# Nanobody mutations at the surface of a lipocalin-family protein

The target is a lipocalin / cytosolic fatty-acid binding protein family protein from Streptomycetaceae.

Target sequence: MASVVGRYEMTSSDDNYDAYLKAIDVGMIQRNLAGKAKPTEEISENGGRYTLKTLTALKNTEINFVLGEEFDEETFDNRKIRSTVTRDGAKLVHVQKYGENEALIVRTFTDTSMEVTYSAQDVISARTFRRI

Starting nanobody, numbered sequentially along the chain: QVQLVESGGGLVQPGRSLRLSCAASGYKRRILTMAWYRQAPGKQRELVASIYGGVYINYADSVKGRFTISRDNGKNTVYLQMNSLKPEDTAVYYCNVRSGSYWGQGTQVTVSS

Here is the predicted structure of the unmutated complex.
Amino acid sequence: MASVVGRYEMTSSDDNYDAYLKAIDVGMIQRNLAGKAKPTEEISENGGRYTLKTLTALKNTEINFVLGEEFDEETFDNRKIRSTVTRDGAKLVHVQKYGENEALIVRTFTDTSMEVTYSAQDVISARTFRRI
Amino acid sequence: QVQLVESGGGLVQPGRSLRLSCAASGYKRRILTMAWYRQAPGKQRELVASIYGGVYINYADSVKGRFTISRDNGKNTVYLQMNSLKPEDTAVYYCNVRSGSYWGQGTQVTVSS
Repeated sequence: MASVVGRYEMTSSDDNYDAYLKAIDVGMIQRNLAGKAKPTEEISENGGRYTLKTLTALKNTEINFVLGEEFDEETFDNRKIRSTVTRDGAKLVHVQKYGENEALIVRTFTDTSMEVTYSAQDVISARTFRRI
Repeated sequence: QVQLVESGGGLVQPGRSLRLSCAASGYKRRILTMAWYRQAPGKQRELVASIYGGVYINYADSVKGRFTISRDNGKNTVYLQMNSLKPEDTAVYYCNVRSGSYWGQGTQVTVSS
């Protein structure tokens, strides 16, 4: 079973990422910045508490969570939402509640990669990250 | 107001099948996280199956291979096909949408000779 702990750099992004961000009501300026970013994600765990950092040249974000426990998340566009992350084998399943909207981020890990799907409304976007 | 309408419960013999459905109305957006839970008398409520987006489906170990969760592509409706039913599946089944935010009133499933 592949470990989720590690560092991951983005190697591909499909054509739907902007549409996904729009489906979660991210404004045009923040969508433009996010679309140009080449993020690195770092995941660490200590005593059952996880830290997920998203690092870019312009902005870093960090979330801290315990699997299965709902937590307050501040998004990269500065909204405060309620989120839950669970683990199913080699997957981390992240649900975000945006008022009357939802987003789902599923991270799937192999020995060499992290594949991420982003879902909101009827939009699905995918990115691939290489483990480094 | 979001309303959840469950249907399809009933009394059946062991080994038979039932199909539950749950239609959500009054919700403006597409619902991504849909699930079925059940609660038997004297037990805690447990997750039976979930379908999140079009990308993630999960089943309780006790129902894998026997139950199938699905959803309507164009509606906020979730289904549970329950095959090879056992007495241990007897419970009130609850529809849950938006990861705990909205619950149906439940539909009774009883599996008995």

All structures here are modeled, and the effects on binding are estimates that no experiment has tested.

## Contacts around target Glu102

The first variant combines binder mutations Leu32Lys and Ser99Asp. Leu32, in CDR1, rests against target Glu102, Ala103, Ser119 and Ala120, with a backbone hydrogen bond to Glu102. Ser99, in CDR3, bonds through its backbone to target Lys97. Were the binder to take on both mutations, the predicted result would be a large loss of binding. No reliable bound structure emerges. Placing a charge in leucine's partly nonpolar niche may be costly, though either mutation could be responsible.

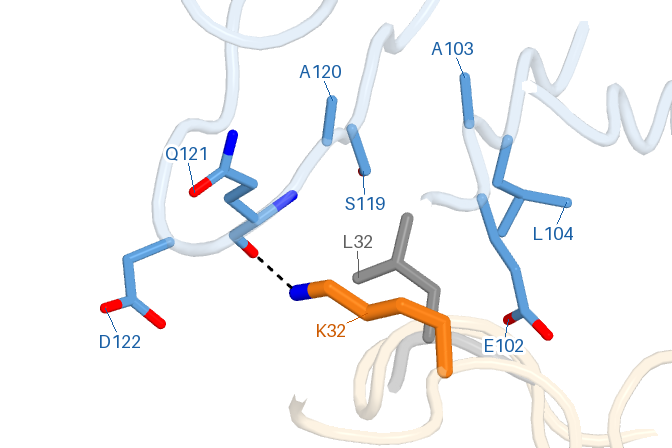
Leu32Lys near target Glu102, Ala103, Ser119 and Ala120, with the old side chain gray, the new one orange and target residues blue. Here and below, any dashes link polar atoms that lie close in one sampled model; the text follows the consensus of the predictions, so the two can differ.

Thr33Tyr and Tyr56Lys follow. Thr33 touches target Val95 and hydrogen-bonds to Glu102, while Tyr56, in CDR2, bonds to target Asp88 and lies against Lys91 and Val93. As long as this pair is included, the binder is expected to fall far behind the running best, the starting design. Its placement becomes uncertain. One possible cause is repulsion between the new lysine and target Lys91.

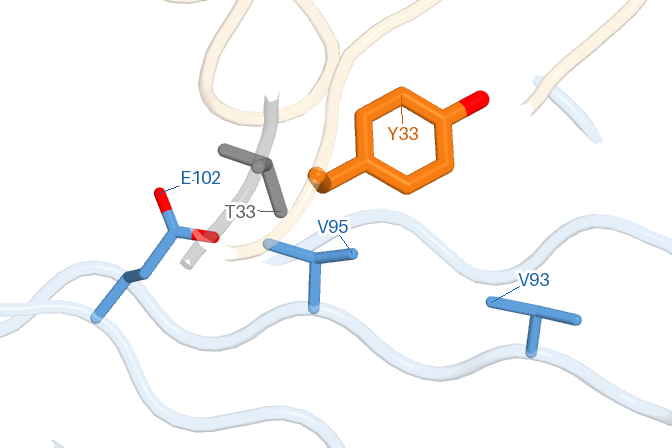
Thr33Tyr beside target Val93, Val95 and Glu102.

Arg29Gln and Arg98Gly remove two positive charges. Arg29 forms a salt bridge with target Asp25 and touches Asn101. Arg98 lies along target Lys97 and Glu102 and hydrogen-bonds to the backbone of Gly99 and Asn101. The binder bearing these mutations is predicted to engage far less tightly than the running best, and has no dependable pose. Glutamine cannot form a salt bridge and glycine has no side chain, so two anchors are probably weakened together.

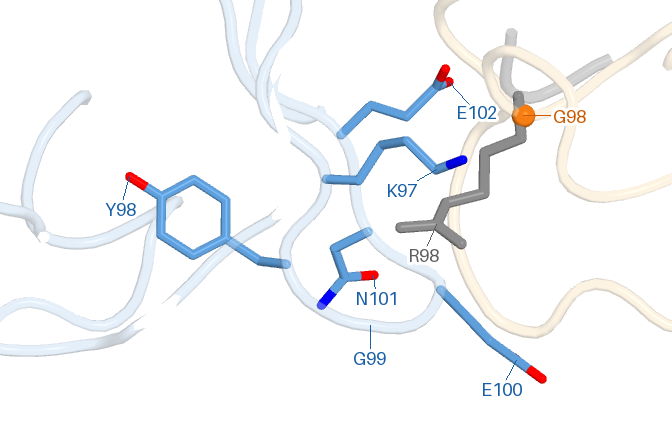
Arg98Gly beside target residues Lys97 through Glu102.

## The target's strands and the Gly99–Glu100 loop

Tyr52Lys replaces a ring covering target Val93, Val95 and Leu104, and Arg98Phe replaces the arginine that grips the backbone around this loop. Making both would give a predicted loss of binding. Lys52 still reaches Val95 and Leu104 but not Val93, and Phe98 touches only Glu102. Reduced hydrophobic cover and the missing hydrogen bonds could both contribute.

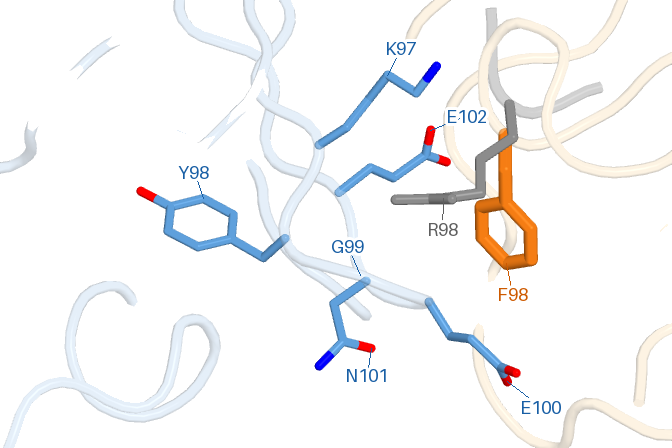
Arg98Phe near target Lys97, Gly99, Asn101 and Glu102.

The next variant pairs Tyr27Asn with Ser99Val. Tyr27 hydrogen-bonds to the backbone of target Glu100, and Ser99 to target Lys97. With these mutations included, the binder is expected to underperform the running best by a wide margin. The complex cannot be modeled with confidence. Asparagine may be too short to reach Glu100, or branched valine may disturb the CDR3 backbone.

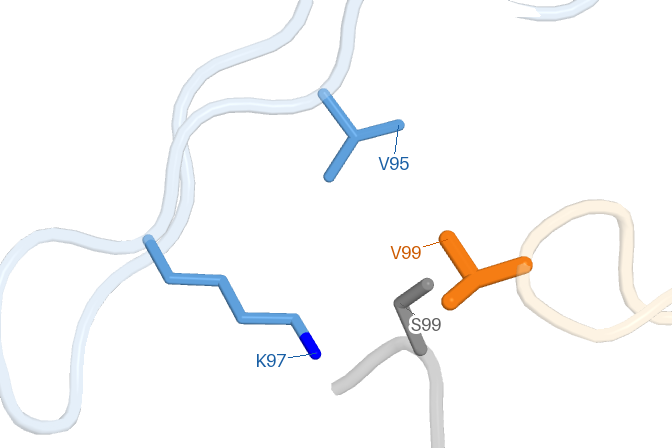
Ser99Val beside target Val95 and Lys97.

Thr33Trp enlarges the residue that meets target Val95 and Glu102, and Asn58Tyr alters a CDR2 position with no steady target contact. The binder bearing both is predicted to engage about as tightly as the running best. Trp33 loses the side-chain hydrogen bond to Glu102 but keeps the backbone one and contacts Val95 and Leu104. Tyr58 touches target Asp88. Meanwhile, binder Arg29 shifts its salt bridge from Asp25 to Glu100, and binder Arg30 leaves Gln121 and Asp122. Gains and losses appear to cancel, and the mutations are not kept. Since tryptophan fits, bulk at position 33 is an unlikely explanation for the earlier Thr33Tyr result.

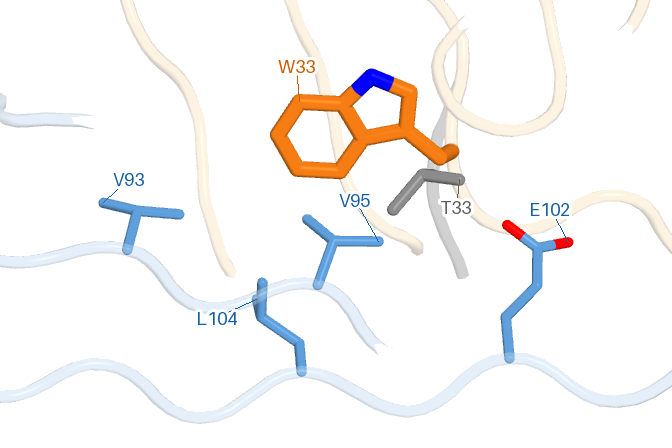
Thr33Trp among target Val93, Val95, Glu102 and Leu104.

Asn58Tyr is then paired with Arg98Gly, changing the uninvolved asparagine and the arginine that spans target Lys97 to Glu102. Were the binder to adopt this pair, predicted binding would drop sharply. No convincing pose is found. Tyr58 is tolerated in the preceding variant, so suspicion falls mainly on removing the arginine.

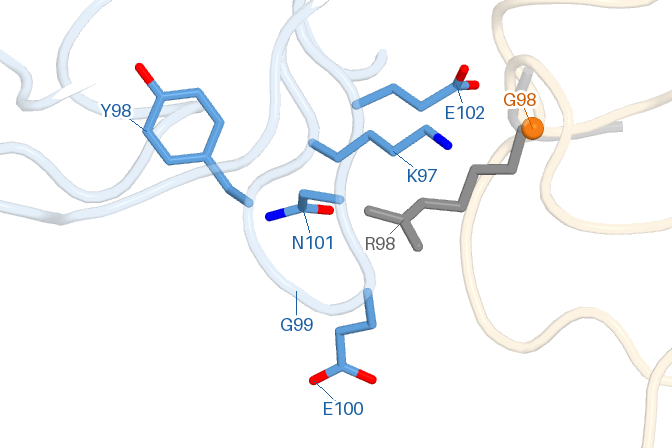
Arg98Gly near target Lys97, Gly99, Asn101 and Glu102.

Tyr52Phe removes the hydroxyl from the ring over target Val93, Val95 and Leu104, while Arg98Ile makes the loop-binding position nonpolar. As long as both are present, the binder is expected to trail the running best. Phe52 loses Val93, and binder Arg30 loses target Asp122. Ile98 keeps contact with Lys97 and Glu102 but cannot supply arginine's hydrogen bonds, which suggests that filling this space is not enough.

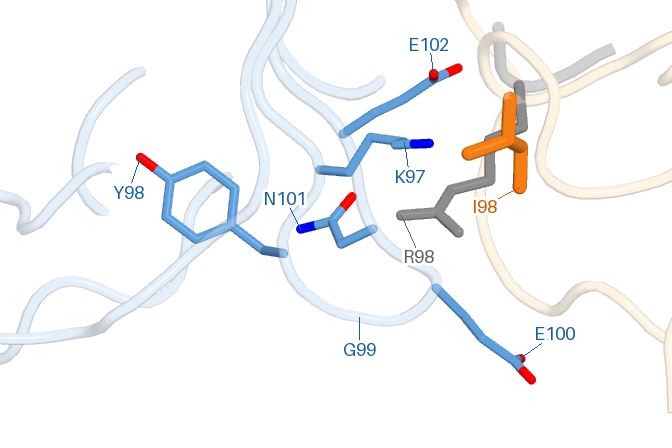
Arg98Ile alongside target residues Lys97 through Glu102.

Leu32Pro and Ser99Gln alter residues whose backbones bond to target Glu102 and Lys97, respectively. The binder carrying them is predicted to hold the target far less tightly than the running best. Its position is unresolved. Proline restricts the backbone and lacks an amide hydrogen, so it may disrupt the pairing with Glu102, although glutamine's share is unknown.

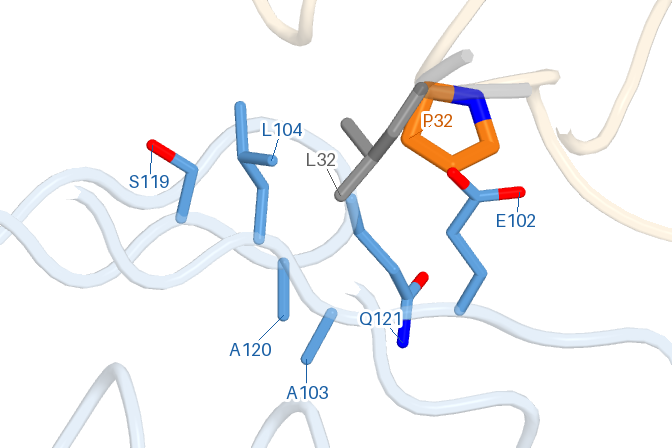
Leu32Pro near target Glu102, Ala103, Ser119 and Ala120.

Arg98Pro and Ser101Met both fall in CDR3, where Arg98 holds the target's loop and Ser101 hydrogen-bonds to target Lys97. Introducing them would bring a large predicted loss of binding, with no trustworthy model of the complex. Neither new side chain can reproduce the old polar contacts, and proline may also reshape CDR3.

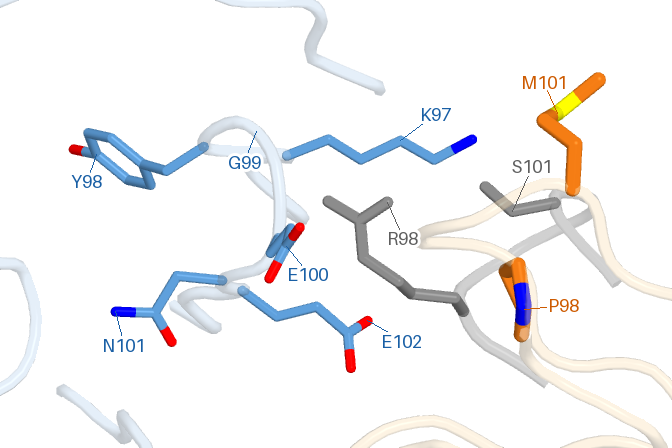
Arg98Pro and Ser101Met, laid onto the earlier design's pose, beside target residues Lys97 through Glu102.

## From the Asp122 loop to the hydrophobic strand surface

Arg30Lys changes a residue lying against target Gln121 and Asp122. It comes with Tyr56Leu, at the position contacting target Asp88, Lys91 and Val93. With both included, the binder is expected to outbind the running best. Lys30 keeps Gln121 and forms a salt bridge with Asp122, and binder Arg29 also reaches Gln121. Leu56 gives up Asp88 but stays against Lys91 and Val93. Better charge pairing and a compact nonpolar fit are plausible reasons, though their effects are not separated. Both mutations are carried forward in the new running best.

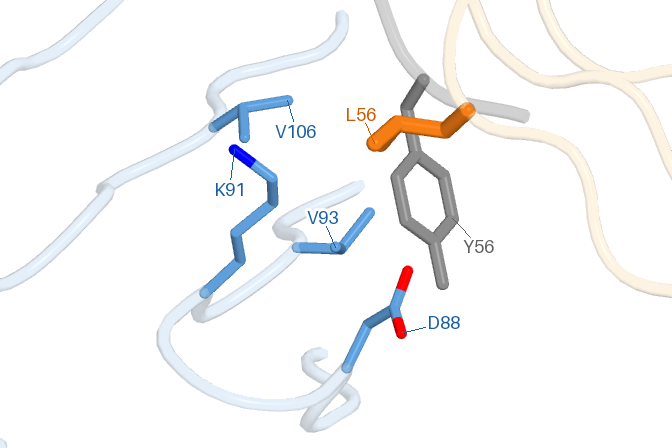
Tyr56Leu near target Asp88, Lys91, Val93 and Val106.

Tyr52Asn and Arg98Asn are applied to this design, in which Tyr52 covers target Val95 and Leu104, and Arg98 bonds to Lys97, Gly99 and Asn101. The binder bearing both asparagines is predicted to engage far less tightly than the running best. No credible pose remains. Asparagine is probably too polar for the hydrophobic patch and too short to replace arginine.

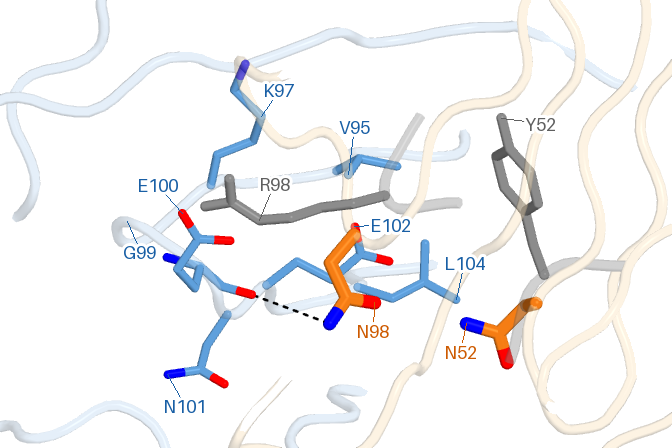
Arg98Asn and Tyr52Asn near target Val95, Lys97, Gly99, Asn101, Glu102 and Leu104.

Leu56Ala and Ser99Ala trim the residue against target Lys91 and Val93 and the one bonded to target Lys97. Were the binder to take on both, the modeled result would be weaker binding. Ala56 retains only Val93, although binder Val55 gains contact with target Val106. Ala99 preserves the backbone bond, so reduced packing at position 56 is the more evident explanation.

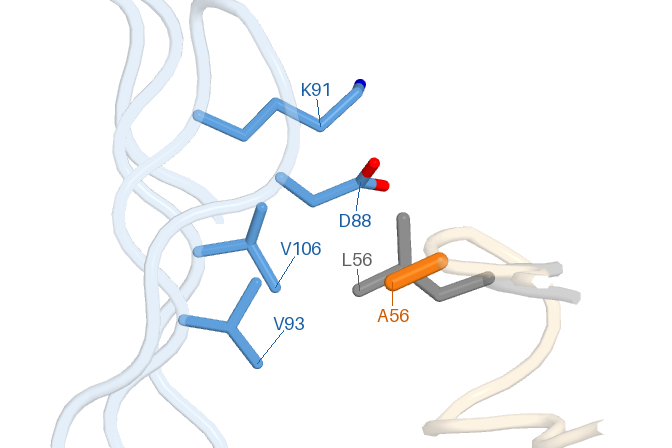
Leu56Ala near target Asp88, Lys91, Val93 and Val106.

Lys30Glu reverses the charge paired with target Asp122, and Tyr102Phe alters a binder CDR3 residue with no steady target contact. As long as these are included, the binder is expected to underperform the running best. Glu30 still touches Gln121 but loses the salt bridge, and Phe102 makes no steady contact either. Binder Arg29 also loses Gln121, and Arg98 its bond to Asn101. Like charges facing each other at Asp122 are the likely cause.

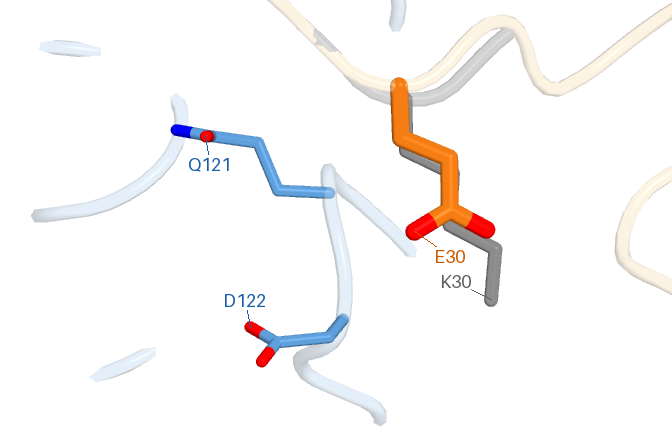
Lys30Glu beside target Gln121 and Asp122.

Val55Phe enlarges a CDR2 residue with no steady contact in the running best, and Ser99Asn changes the residue whose backbone bonds to target Lys97. The binder bearing both is predicted to engage more tightly than the running best. Phe55 lies against target Leu104 and Val106. Asn99 keeps the backbone bond, touches Val95 and adds a hydrogen bond to target Thr84. Each seems to reach additional surface without sacrificing an anchor, but neither is tested alone. Both are kept.

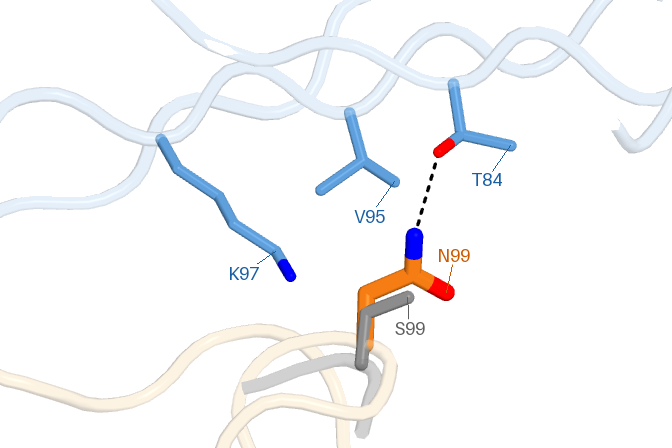
Ser99Asn among target Thr84, Val95 and Lys97.

## What the target wants from a binder

The best design overall carries Arg30Lys, Val55Phe, Tyr56Leu and Ser99Asn. Its interface is modeled with confidence, and its predicted binding is far better than that of the starting design.

Final sequence: QVQLVESGGGLVQPGRSLRLSCAASGYKRKILTMAWYRQAPGKQRELVASIYGGFLINYADSVKGRFTISRDNGKNTVYLQMNSLKPEDTAVYYCNVRNGSYWGQGTQVTVSS

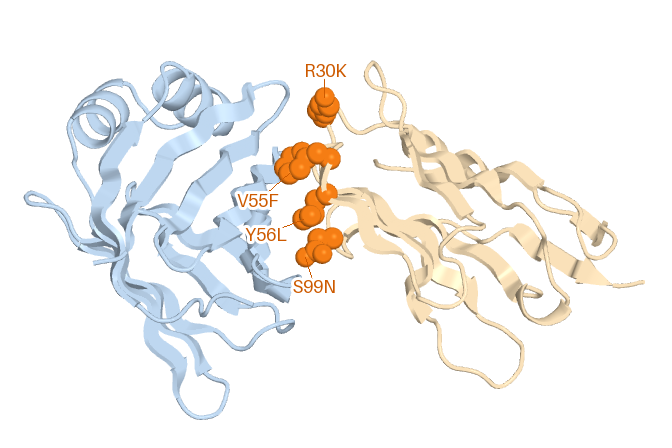
The final complex, with the target pale blue, the binder pale orange and the side chains that differ from the start shown as orange spheres.

The predictions favor a binder that preserves backbone bonds from positions 32 and 33 to target Glu102 and from CDR3 to target Lys97. Arg98 appears central, since every variant replacing it loses predicted binding, although always alongside a second mutation. Leu32, Tyr27 and Ser101 are also best retained, while position 33 accommodates threonine or tryptophan.

The target's strand surface at Val93, Val95, Leu104 and Val106 suits substantial aromatic or aliphatic side chains, here Tyr52, Phe55 and Leu56. Its acidic Asp25 and Asp122 suit positive partners, here Arg29 and Lys30. At position 99, asparagine offers a hydrogen bond to target Thr84, whereas variants with aspartate, valine or glutamine fare poorly, possibly because of their partner mutations.

The predictions argue against an acidic residue facing Asp122, small or charged side chains over the hydrophobic patch, and proline at the binder's anchoring positions 32 and 98.